Side-chain replacements in a minibinder against a bacterial plasmid stabilization protein

Target, a bacterial plasmid stabilization protein: MKRNLVPSSNFIRLLKRINKKHPELENTILKILEILSHNPFDSRLKTHKLKAKFEGCYSCVVGYDLRILIKFIDKFDNETKSKSEDILLLTIGKHDEVY

Starting minibinder, 83 residues: MSKELREDIIDQMLDFMKNRDASALKFLARFLEVLFSLKDRVELFKEFKKEAKKKMSKKNFEKFKKDLDKLIEKLEKEYKEAQ

Here is the predicted structure of the unmutated complex.
């Protein structure tokens, strides 16, 4: 089941910068986003929980020294009385730029 | 979706399509599919068409206009059927 990705304005802005600097990564980023939407804990993503100032966030590997930071947004649908999760995309960038 | 975010996305779509053709449009559509709902994508591509016709050179816009019209028609049909 595909989860909804919710890109922040910061994420969209940083995507523009990466696409200009590293246009060769377009397919890689797309593939990682597709994997993320279907299973955020897929082994290929190497997703791990962050601590300290990033408490509550997770880091996912894109490859080529890039990471995506995410946060899960719990949703409750009053009509169906069920819970679901959206994935907030907070930022994307090199390892030392996102931590 | 906020107005500011929509405008930023439209600007990025215009930048991405500069000097490109229908094959780039197909990639852009796939990228937006992973990030946005069907409703948002219908709205984004319709506004993108309006801005592209206004802001892009006629030569550039004509390279993908026919495919863009088909894409918008397809997405609108899918959205109607999902209602």

The site on the target was mostly helical. It combined nonpolar residues, including P7, I12, L15, I29, L30 and L33, with basic R13, K16 and K20 and acidic E26 and E34. The binder's first helix lay against target S9, I12 and K16, and its second against the surface around target L30.

All structures and outcomes here were computed, and no affinity was measured. Each mutant was compared with the reference, meaning the best design up to that point.

Mutant 1. D8W replaced an aspartate in the binder's first helix that only grazed target S9, I12 and R13. Predicted affinity decreased sharply, and the starting design remained the reference. The mutant could not be placed reliably on the target, perhaps because the large indole ring did not fit between the two helices.

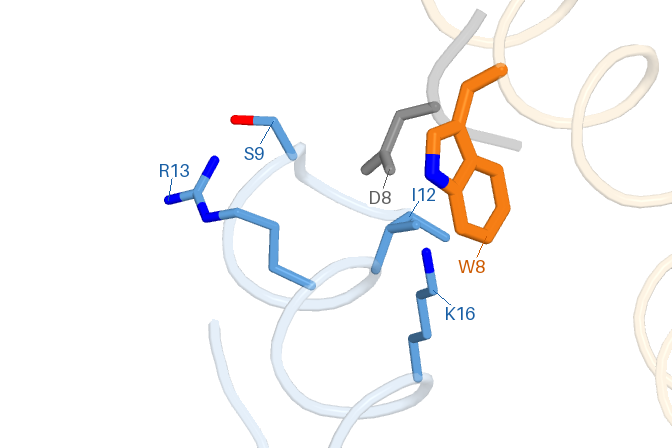
D8W is shown near target S9, I12, R13 and K16, with the old side chain gray, the new one orange and target residues blue. Throughout, dashed lines are the polar contacts of just the one model drawn; the text counts only contacts that most of the models share.

Mutant 2. I9A shortened a first-helix side chain that made marginal contact with target I12. The predicted effect was strongly positive, and this mutant became the reference. Alanine likewise only brushed I12, but contacts changed nearby. Binder E4 gained packing against target S9 and a salt bridge to R13, binder L5 traded its packing on S9 for a backbone hydrogen bond, and binder Q12 lost its hydrogen bond to the I12 backbone. A small, helix-favoring residue may have let the helix settle better against the target.

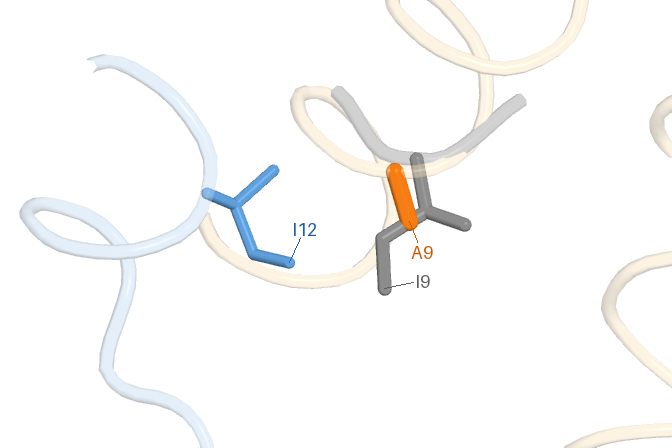
I9A is shown beside target I12.

Mutant 3. F16L removed a first-helix aromatic ring that rested against target E26. A large decrease in predicted affinity followed, and F16 was kept. No dependable binding arrangement emerged. Leucine is also hydrophobic, so the ring's reach or flat shape probably mattered.

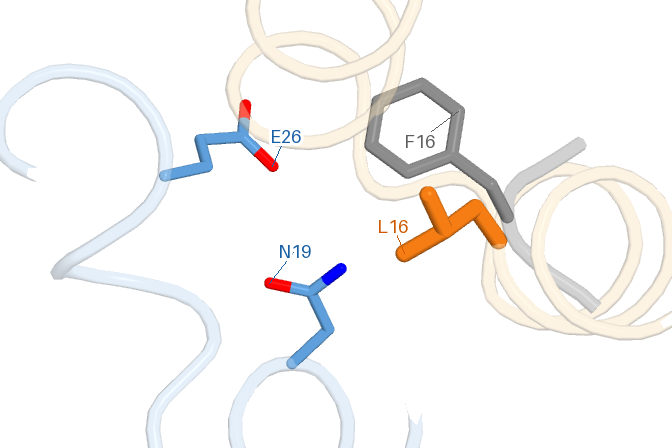
F16L is overlaid on the reference pose near target N19 and E26.

Mutant 4. F27I replaced a second-helix ring that packed against target E26, N27 and L30. Predicted affinity increased, making I9A/F27I the reference. Isoleucine kept only the E26 contact, while binder F31 gained packing against target E26 and binder L35 against target P7. Less bulk at position 27 may have allowed the rest of the helix to fit more closely.

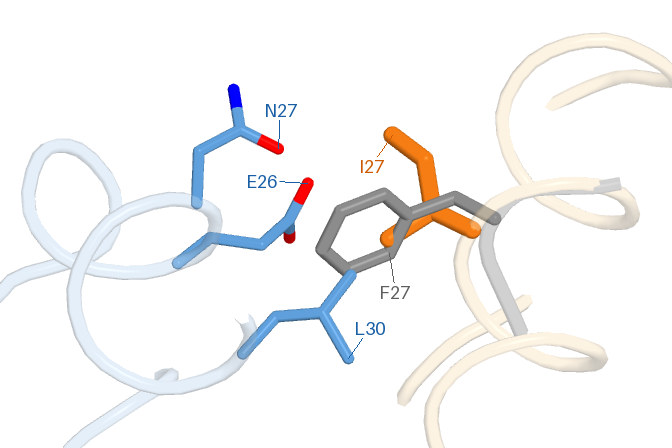
F27I is shown with target E26, N27 and L30.

Mutant 5. L5M changed a leucine in the binder's first helix whose side chain lightly touched target P7, S8, S9 and I12. The predicted effect was strongly negative, so the leucine stayed. The complex could not be modelled with confidence. Such light contacts do not explain the loss, although flexible methionine may have supported this end of the helix less well.

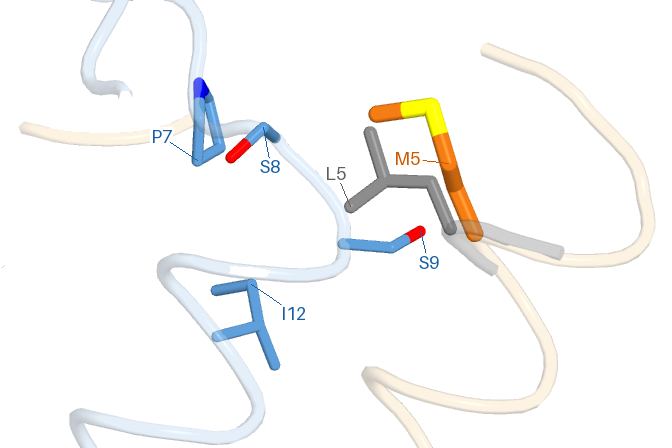
L5M is superimposed on the reference pose beside target P7, S8, S9 and I12.

Mutant 6. F31L altered a second-helix residue that lay against target L15, E26, L30 and L33. Predicted affinity was essentially unchanged, and the reference stood. Leucine retained only the L30 contact, but binder L5 now packed against target P7, and binder V34 against target L5. These gains may have offset the loss of the ring.

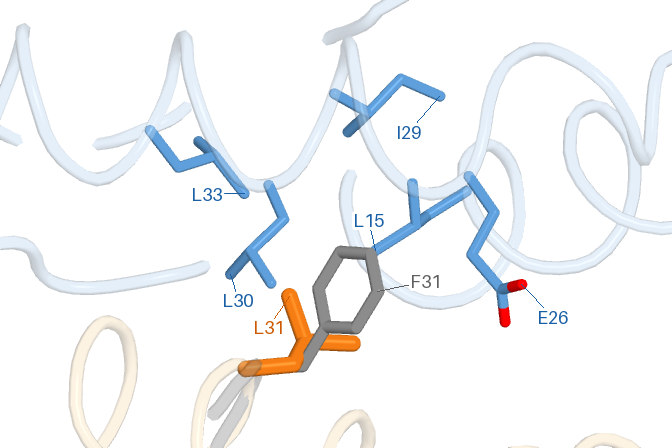
F31L is shown among target L15, E26, I29, L30 and L33.

Mutant 7. R20Y replaced the arginine in the loop between the binder's first two helices, which formed a salt bridge with target E26. Predicted affinity decreased greatly, and the mutant was set aside. Its position on the target was uncertain. Tyrosine can donate a hydrogen bond, but that probably could not make up for the missing positive charge.

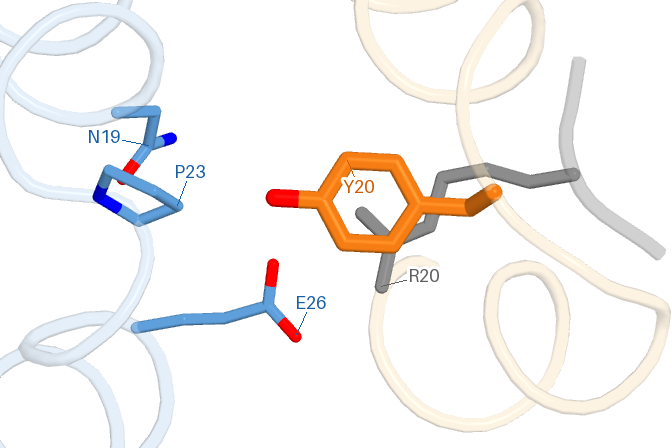
R20Y is overlaid on the reference pose near target N19, P23 and E26.

Mutant 8. F31V put valine in place of the ring that contacted target L15, E26, L30 and L33. The predicted effect was large and negative, and F31 was retained. No reliable complex was obtained. Since leucine had been tolerated, valine was probably too short for this nonpolar patch, or its β-branching suited the helix less well.

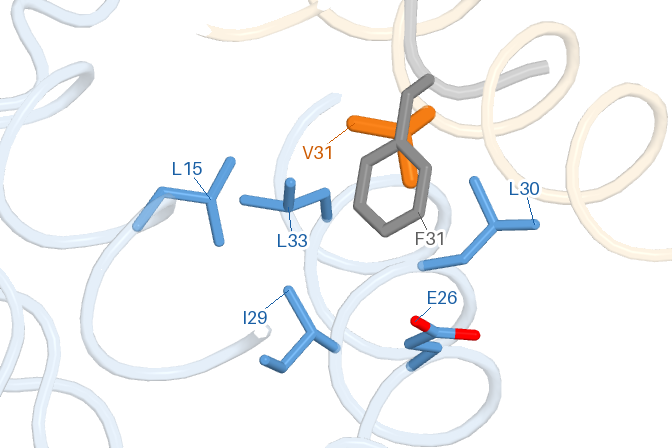
F31V is shown with target L15, E26, I29, L30 and L33.

Mutant 9. R20I exchanged the loop arginine paired with target E26 for a branched hydrocarbon. Predicted affinity decreased steeply, leaving the reference as it was. The model gave no trustworthy placement, which suggested that nonpolar bulk could not stand in for the charge pair.

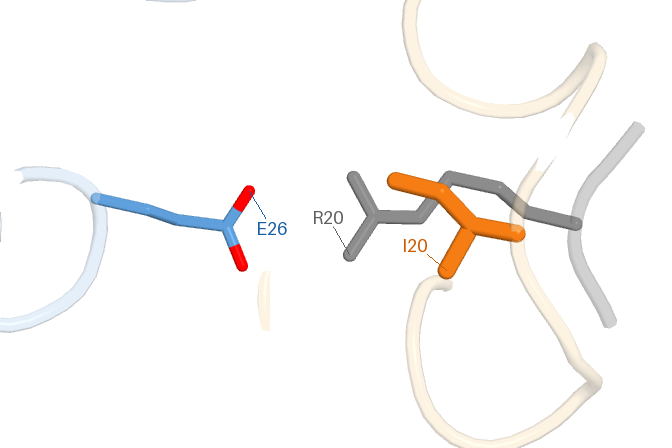
R20I is laid onto the reference pose beside target E26.

Mutant 10. R20H substituted histidine for the same salt-bridge partner of target E26. The predicted effect was strongly negative, and arginine stayed. The binding arrangement was again unresolved. Histidine is shorter and mostly uncharged at neutral pH, so all three replacements pointed to a need for a long, positive side chain.

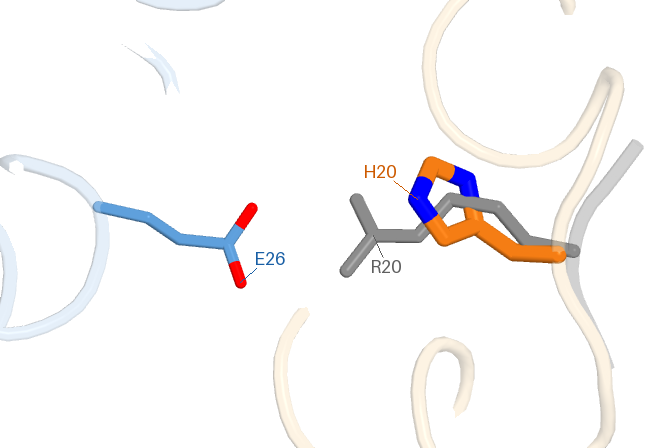
R20H is superimposed on the reference pose near target E26.

Mutant 11. Q12F replaced a first-helix glutamine that packed against target I12 and K16. The predicted effect was positive, and I9A/Q12F/F27I became the reference. Phenylalanine kept both contacts and also reached target L15. Elsewhere, binder F36 gained packing against target I12, while binder D11 lost a salt bridge to target K16. Burying more nonpolar surface probably outweighed that loss.

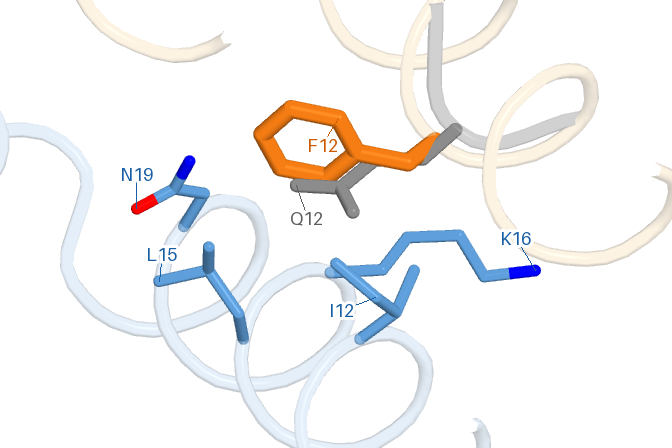
Q12F is shown with target I12, L15, K16 and N19.

Mutant 12. D15W changed a first-helix aspartate that lay against target K16 and K20 and formed a salt bridge with the latter. Predicted affinity hardly moved, and the replacement was not carried forward. Tryptophan packed against target K16, N19 and K20. Binder D11 regained its bridge to K16, while binder F12 lost its packing on target I12. The new contacts apparently balanced those given up, including the K20 bridge.

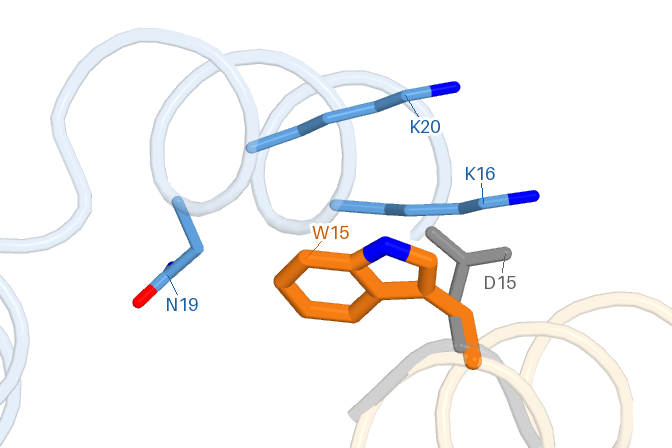
D15W is shown beside target K16, N19 and K20.

Mutant 13. K54E reversed a charge in the binder's third helix, at a residue with no consistent target contact. The predicted effect was neutral, so the reference was kept. Glutamate made no lasting contact either, as expected for a position away from the interface.

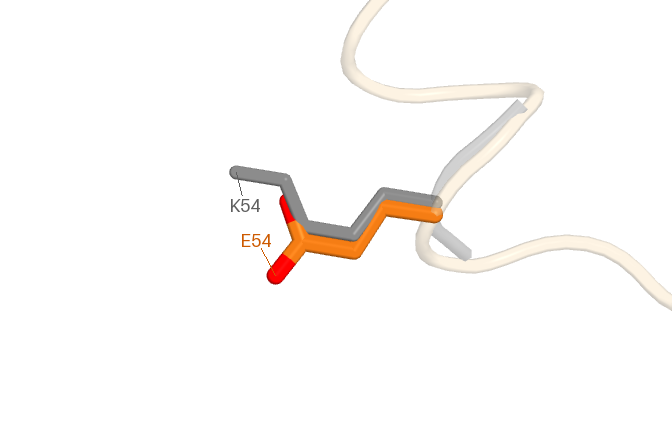
K54E is shown with no target residue close enough to draw.

Mutant 14. D15Q put a neutral amide in place of the aspartate that touched target K16 and paired with K20. There was no appreciable change in predicted affinity, and D15 remained. Glutamine packed against both lysines without the salt bridge. Binder F16 gained contact with target N19, whereas binder D8 lost a hydrogen bond to target S9 and binder F12 lost its packing on I12. Together with D15W, this suggested that the charge at position 15 was dispensable.

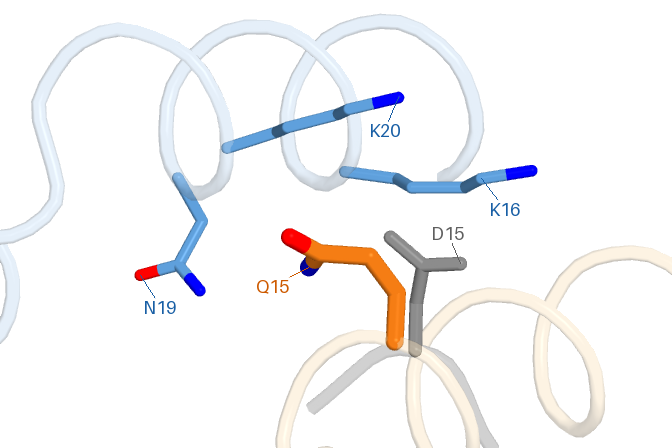
D15Q is shown near target K16, N19 and K20.

Mutant 15. K26E reversed the charge of a lysine in the binder's second helix that had no persistent partner on the target. Predicted affinity stayed about level, and the reference was unchanged. The new glutamate also found no steady partner, which probably explained why the charge mattered little.

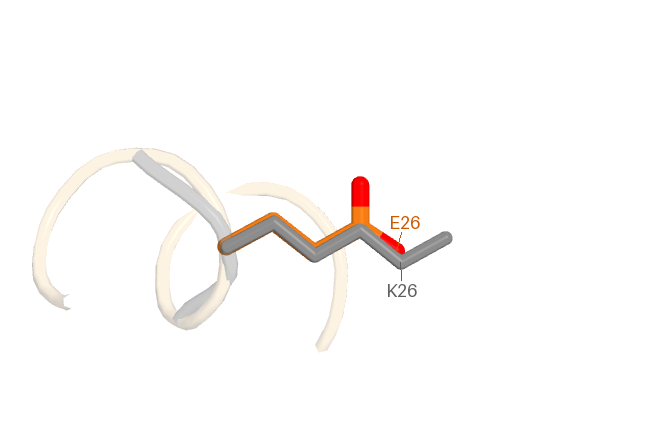
Binder K26E is shown with no target residue within drawing range.

Mutant 16. D8G removed a side chain that, in the current reference, hydrogen-bonded to target S9, packed against I12 and R13, and formed a salt bridge with R13. The predicted effect was negligible, and D8 was retained. Glycine only grazed target I12. Binder E4 lost its R13 bridge but gained a hydrogen bond to S9, binder L5 exchanged its backbone bond to S9 for packing on target P7 and I12, and binder F12 lost its I12 contact. The helix seemed able to adjust to a vacancy here, though it had not accommodated tryptophan in the starting design.

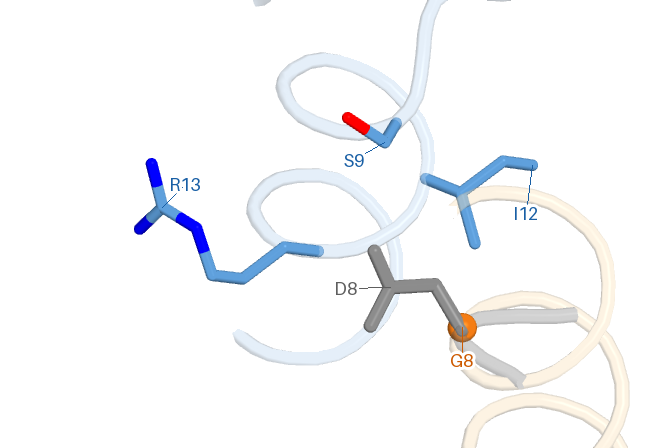
D8G is shown with target S9, I12 and R13.

Mutant 17. I27T placed a smaller, more polar residue where binder isoleucine rested against target E26. Predicted affinity was much the same, and isoleucine was kept. Threonine preserved the E26 contact, suggesting that a compact, branched shape mattered more here than hydrophobicity.

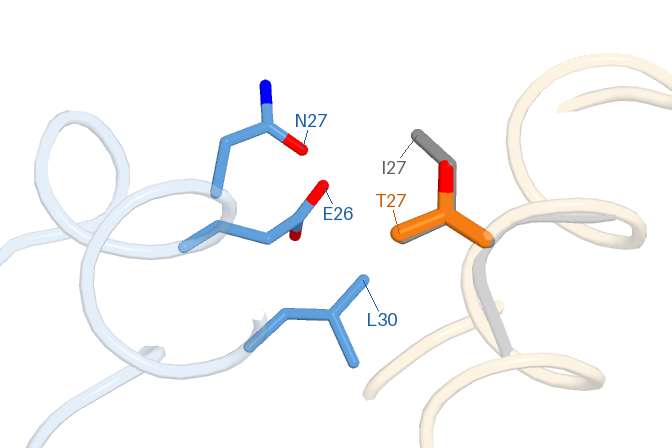
I27T is shown beside target E26, N27 and L30.

The best design overall was I9A/Q12F/F27I, with a confidently modelled interface and much higher predicted affinity than the start.

Final sequence: MSKELREDAIDFMLDFMKNRDASALKILARFLEVLFSLKDRVELFKEFKKEAKKKMSKKNFEKFKKDLDKLIEKLEKEYKEAQ

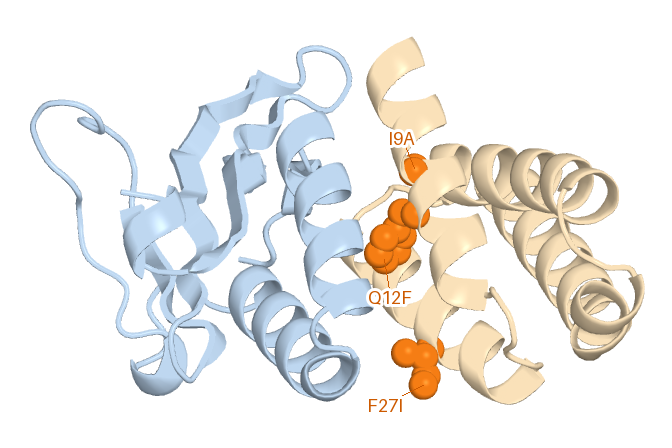
The final complex is shown with the target pale blue, the binder pale orange and the side chains changed by I9A/Q12F/F27I as orange spheres.

Taken together, the predictions favored a binder that covered the target's nonpolar surface with two helices and offered a positive charge to target E26. Binder F12 suited the patch at target I12 and L15. Position 31 needed a substantial hydrophobic side chain facing target L30, with phenylalanine or leucine both serving. Binder R20 and F16, which both met target E26, and binder L5 were preferred to every alternative tried. Reduced bulk was favored at position 9, as alanine, and at position 27, as isoleucine or threonine.

Binder positions 15, 26 and 54 tolerated the replacements tested, and position 8 tolerated glycine, so not every modelled salt bridge was essential. The predictions argued against tryptophan at 8, methionine at 5, leucine at 16, valine at 31 and loss of the arginine at 20.